Client: An aspartate with phenylalanines and a methionine for neighbours marks this site on a DUF5643 domain-containing protein from Clostridium. What does a nanobody need to bind there?

Target: MLKIDTKEIKLNNSFTLENGEKIILEKYTSNALGQNIFCRVENYNKNESYDIALRGTDDLGNKVGFFMKRSSKDSMVLRYSNIDRNLDENAKELILTPYAVKFPEQGGKLSNDFEQVGEEFKISLE

Starting nanobody: EVQLVESGGGLVQAGGSLGLSCSASGLTDFILAMGWYRQAPGKQREFVARIFWNGGINYADTVKGRFTISRDNAKNTVYLQMNSLKPEDTAVYYCSSYVSAGTEYWGQGTLVTVSS

Here is the predicted structure of the unmutated complex.
């Protein structure tokens, strides 16, 4: 049986989308399979949907981003992804800002018009 | 990468029904929504319906009450049931998937022709 060591860091950051949905970051995890931020969703609104990203840097100046995996009405997972590199193993802090874009209710293509939806925050990785 | 395979197009009389399906493969864990657009000759591609993995659904006003979008519990496949078809519904129907952070993938399209 293969067991994977997982580092977990409790979080208590949150931000609120324009439609009133509140996204509460509960934990960061890191293991051999990658890095994820687990979130709870309050005030789910089935009629308005968003794509959400956390973007910023680590304390070494490297760009970092966490992007939605598939979600449910009361939870979501944001997974680290960067085309150029894995998260630096020597990084001690992530400095992140939440961005979102709303899907148009009557359709149309969703552009890359992400807007900041919350204040910058930090996650200590130590 | 996400690949989309559509099926179900064809010729149908006005008032009739037709079902379309679309299956996604590849890096599907980041698909947040799948849906359908259509394009009639000489017109802009227009939105038809979209279903979100978190449970939301959108319909264009022109198809509400006549078309139903759904997905398989096994996931990665969406369906469009088209009822009470009109000649104005004649178009190439394209499956789309939205992948997080702004990438959208498209199928090759399937022709639906509604004769009067």

Consultant: Every structure and outcome here is a computed prediction, with no assay behind it. Numbering each chain sequentially, that aspartate is the target's D51, and the binder's CDR1 and CDR3 loops both meet it.

Client: The binder's Y59, in CDR2, only grazes target E105 and Q106. Would Y59D count as an affinity-maturing swap?

Consultant: No, it erodes predicted affinity. D59 makes no lasting contact, and the binder shifts, losing CDR1's backbone hydrogen bonds to target R70. The tyrosine may support the binding geometry indirectly.

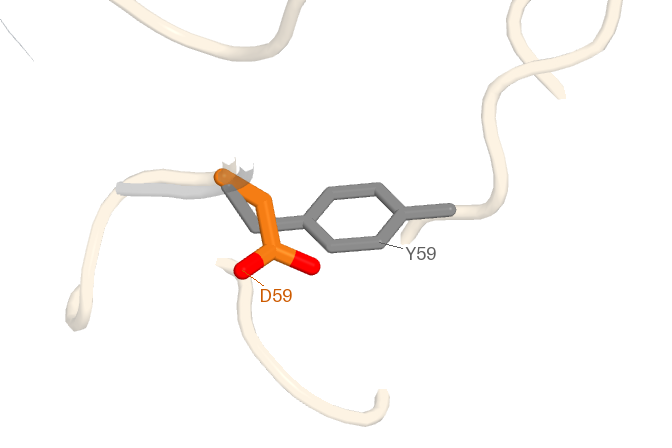
Y59D, with the old binder laid onto the new pose; old side chains are gray, new ones orange and target residues blue, though none is near enough to appear here. These views use one predicted model apiece and draw its polar contacts as dashes; the text counts only contacts that most of the models share.

Client: L32 in CDR1 rests against target D51 and M68. Will the target be bound less tightly after L32P?

Consultant: Yes, far less tightly in the prediction, and no reliable pose emerges. Proline probably distorts the loop while removing leucine's packing.

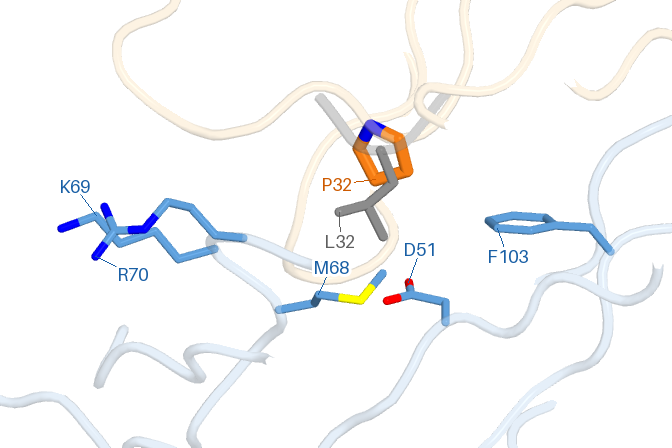
L32P with target D51, M68 and F103.

Client: In CDR2, F52 touches target S49 and F103, while N54 meets target Y44, S71 and S72. Does F52Y+N54D hold the target more firmly than the running best does?

Consultant: No, the modelled hold is much weaker, with no dependable placement. The added hydroxyl or the negative charge could be responsible.

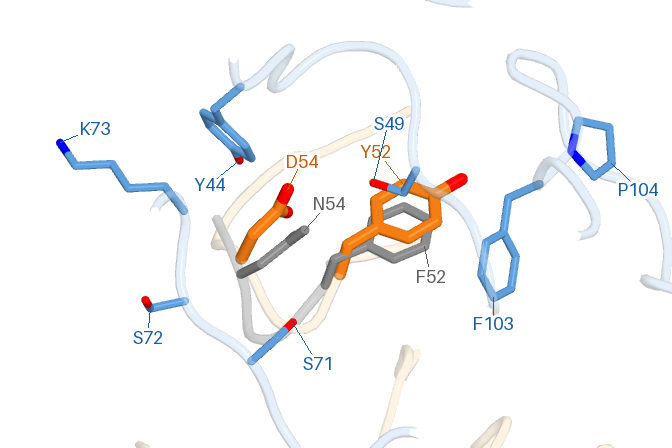
F52Y+N54D laid onto the earlier pose, with target Y44, S49 and F103.

Client: T28 in CDR1 hydrogen-bonds to target R70 through its backbone. Would T28V mature affinity?

Consultant: Yes, predicted affinity improves, making this the running best. Valine keeps the same backbone bond, so the contacts don't explain the gain.

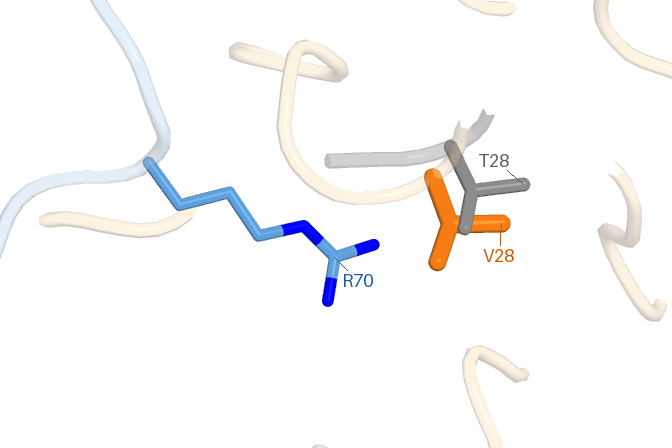
T28V with target R70.

Client: The binder's F52 lies against target S49 and F103. Its A101, in CDR3, touches target F67 and bonds to D51 through the backbone. Is binding looser after F52L+A101G?

Consultant: No, it is predicted to be tighter, and both swaps carry forward. L52 keeps target F103, while G101 gives up F67 but makes backbone bonds to both D51 and R55. Glycine may let the loop settle closer, though neither swap can be credited alone.

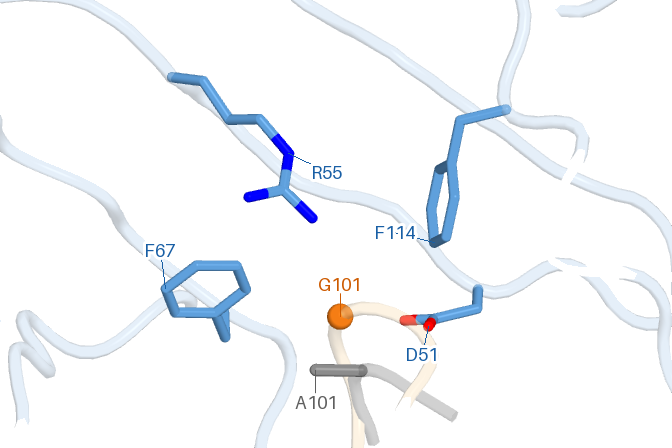
A101G with target D51, R55 and F67.

Client: W53 in CDR2 now nestles among target S49, M68, R70 and F103, and G101 has those backbone bonds. I'm curious whether W53F+G101A grips more firmly.

Consultant: No, the computed grip is far weaker. F53 merely brushes target S71, and A101 regains F67 but loses R55. Since earlier designs tolerate that alanine, I suspect the smaller ring, although it isn't tested separately.

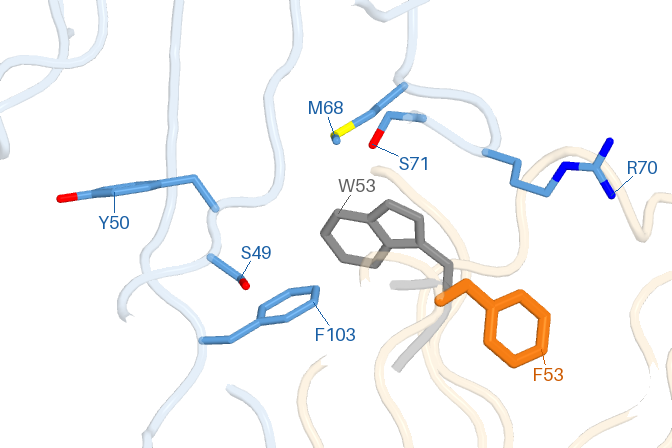
W53F with target S49, M68, R70 and F103.

Client: F30 in CDR1 contacts target F67, R79 and S81. S100 in CDR3 sits against target F67 and M68, hydrogen-bonding to D51 and the M68 backbone. Would F30W+S100I mature affinity?

Consultant: No, predicted affinity drops sharply, and the binder finds no convincing position. Both swaps add bulk, and isoleucine lacks serine's hydroxyl, so crowding or lost bonds are plausible causes.

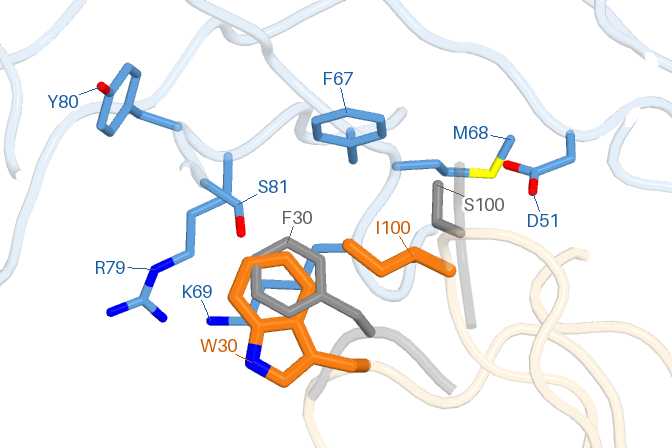
F30W+S100I with target D51, F67, M68 and R79.

Client: Y98 in CDR3 hydrogen-bonds to target D51 and presses against it, F103 and L110. The binder's W53 also leans on F103. Will W53Y+Y98L bind less tightly?

Consultant: Yes, much less tightly by prediction, with no trustworthy pose. Shrinking both aromatic side chains may leave target F103 poorly covered.

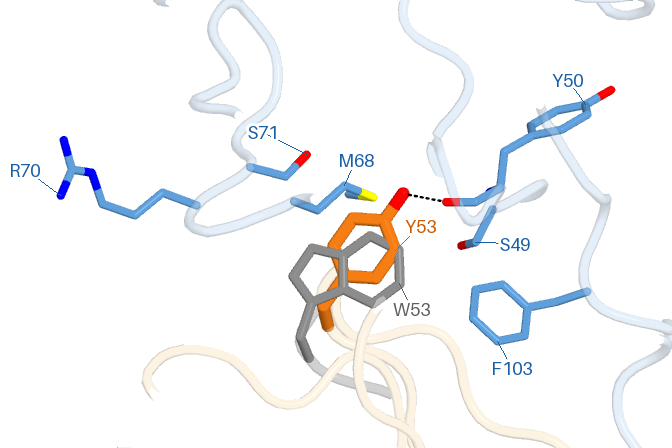
W53Y with target S49, M68, R70 and F103.

Client: R50 in CDR2 bonds to the target backbone at P104 and G108, and the binder's F30 still meets F67, R79 and S81. Does F30Y+R50E give a firmer hold?

Consultant: No, the expected hold is far weaker, and the placement is uncertain. Glutamate cannot donate hydrogen bonds to backbone carbonyls as arginine can, which may matter, but the tyrosine could also contribute.

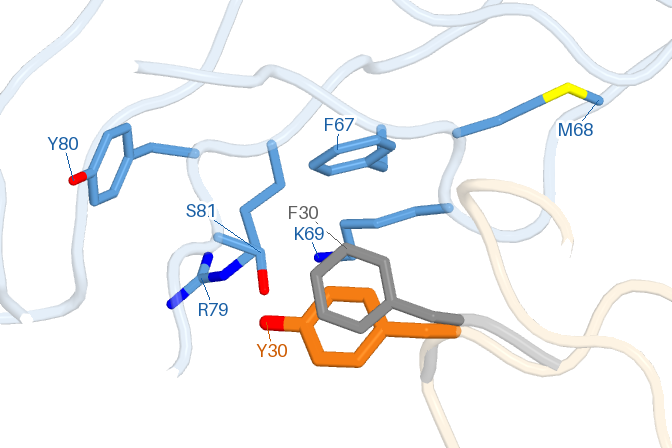
F30Y laid onto the earlier pose, with target F67, R79 and S81.

Client: The binder's N54 now hydrogen-bonds to target S49, and its S100 to D51 and M68. Would N54V+S100N be affinity-maturing?

Consultant: No, it severely erodes computed affinity, leaving no credible pose. Valine has no side-chain hydrogen bond to offer, and asparagine may be too large for serine's place.

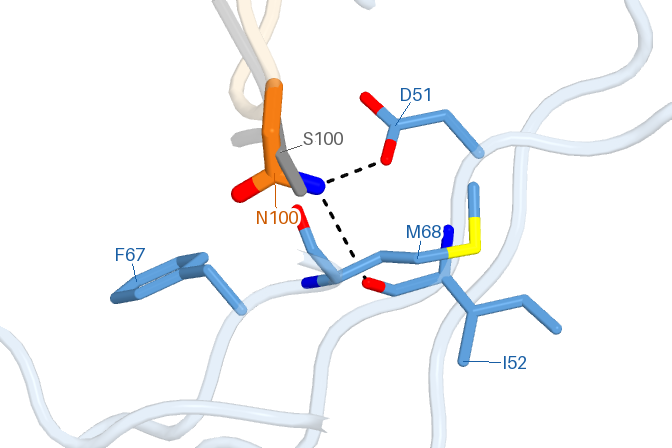
S100N with target D51, F67 and M68.

Client: The binder's S100 and G101 both bond to target D51. Is the target bound less tightly after S100D+G101N?

Consultant: Yes, predicted binding is far looser, with no settled arrangement. An aspartate beside target D51 probably repels it, and asparagine may not fit where glycine does.

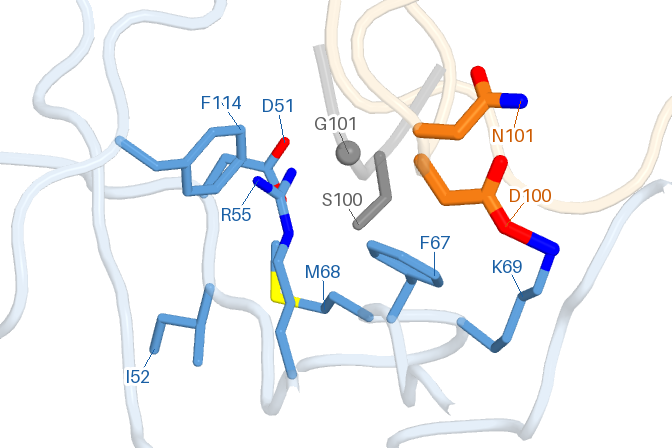
S100D+G101N with target D51, R55 and F67.

Client: What about N54V alone, replacing the binder's hydrogen-bond partner for target S49? Is the hold firmer?

Consultant: No, it is modelled as less firm. V54 only skims target Y44 and S49, while binder W53 loses S49 and M68, and binder R50 loses P104. The asparagine seems to steady CDR2. This setback is milder than with N54V+S100N, suggesting S100N does harm of its own.

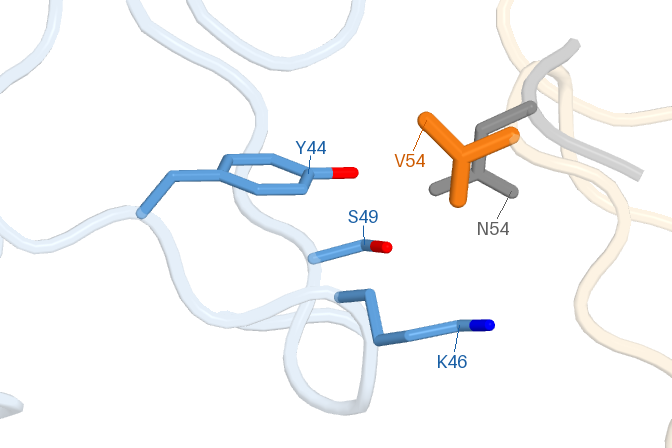
N54V with target Y44, K46 and S49.

Client: And Y98L alone, replacing the binder's ring against target D51, F103 and L110? Would that mature affinity?

Consultant: No, predicted affinity falls steeply, and no pose is reliable. Leucine is hydrophobic but probably cannot replace a ring that both packs and hydrogen-bonds. This swap could account for the W53Y+Y98L result, leaving W53Y's effect unknown.

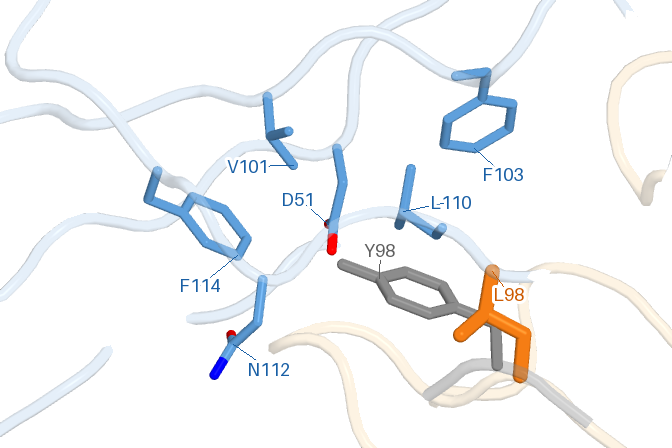
Y98L with target D51, F103 and L110.

Client: The binder's E104, in CDR3, hardly reaches target K109. Will E104V loosen binding?

Consultant: No, the target is predicted to be bound about equally tightly, so the running best stands. V104 has no persistent contact, and binder R50 loses its bond to target G108. The position looks peripheral.

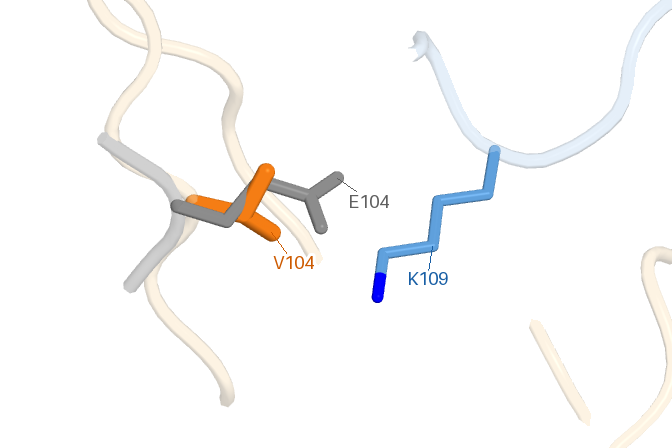
E104V with target K109.

Client: With binder F30 against target F67, R79 and S81, and binder N54 bonded to S49, does F30D+N54G bind more firmly?

Consultant: No, less firmly in the model. D30 forms a salt bridge with target R79 but gives up the ring's packing, and G54 makes no stable contact. Binder W53 and R50 lose the same contacts as with N54V, again suggesting that asparagine supports its neighbours.

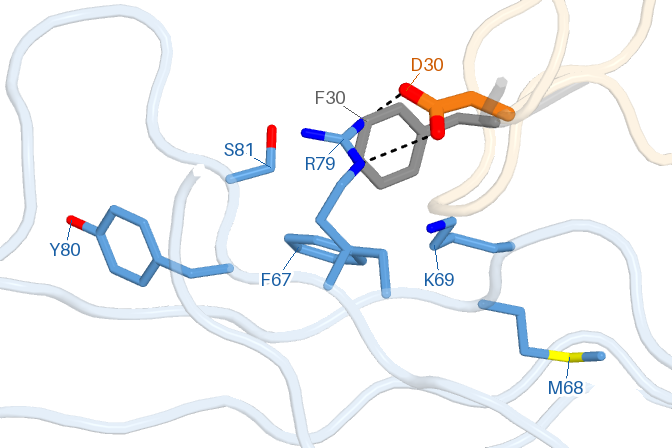
F30D with target F67, R79 and S81.

Client: N58 in CDR2 bonds to the backbone of target E105 and touches Q106 and G107, while binder F30 has the same partners as before. Would F30L+N58Y mature affinity?

Consultant: Yes, it matures predicted affinity and becomes the running best. L30 fits against target F67, K69 and R79, and Y58 lies along E105 and Q106. Binder D29 gains a salt bridge to target R79, and W53 a bond to the S72 backbone, though R50 loses P104. Either leucine's fit or tyrosine's broader surface could explain the gain.

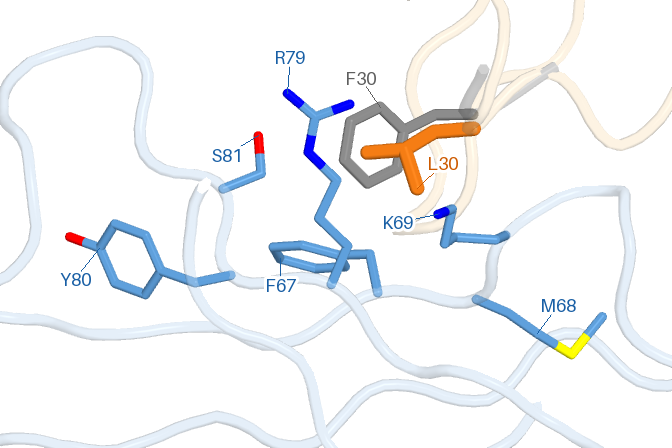
F30L with target F67, K69 and R79.

Client: Besides that salt bridge, D29 in CDR1 touches target K69 and pairs backbones with R70. Binder Y98 still meets target D51, F103 and L110. Will D29Y+Y98G bind less tightly?

Consultant: Yes, computed binding is much weaker, with no clear pose. Given Y98L, losing the ring is probably enough, and removing the aspartate's charge may add to it.

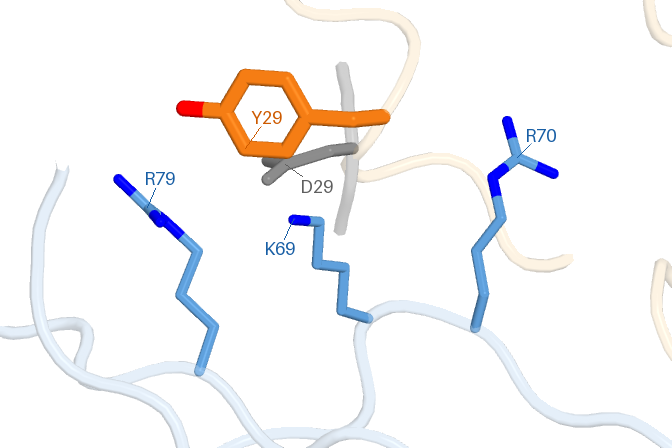
D29Y with target K69, R70 and R79.

Client: Which design comes out best overall?

Consultant: The one carrying T28V+F30L+F52L+N58Y+A101G, which is predicted to bind far better than the start and has a confidently modelled interface.

Its sequence: EVQLVESGGGLVQAGGSLGLSCSASGLVDLILAMGWYRQAPGKQREFVARILWNGGIYYADTVKGRFTISRDNAKNTVYLQMNSLKPEDTAVYYCSSYVSGGTEYWGQGTLVTVSS

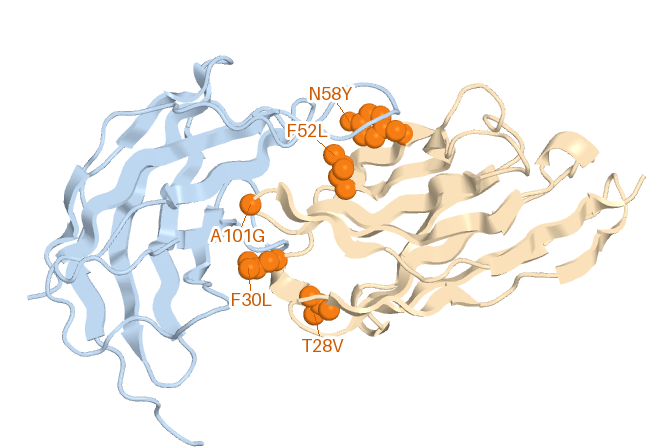
The final complex, with the target pale blue, the binder pale orange and side chains that differ from the start as orange spheres.

Client: So what does this target want from a binder?

Consultant: The predictions favor a CDR3 that surrounds target D51 with hydrogen bonds: tyrosine at 98, whose ring also covers target F103 and L110, a small serine at 100, and glycine at 101.

In CDR2, they favor tryptophan at 53 for broad packing, asparagine at 54 for target S49, and arginine at 50 for the backbone of target G108. Leucine at 52 and tyrosine at 58 add packing, though each arrives with a partner swap. In CDR1, they favor valine at 28, aspartate at 29 facing target R79, and leucines at 30 and 32 against target F67 and M68.

The clearest things to avoid are proline at 32 and leucine at 98, followed by valine at 54 and aspartate at 59. Paired swaps also caution, less directly, against bulk or negative charge at 100, a smaller ring at 53 and charge reversal at 50.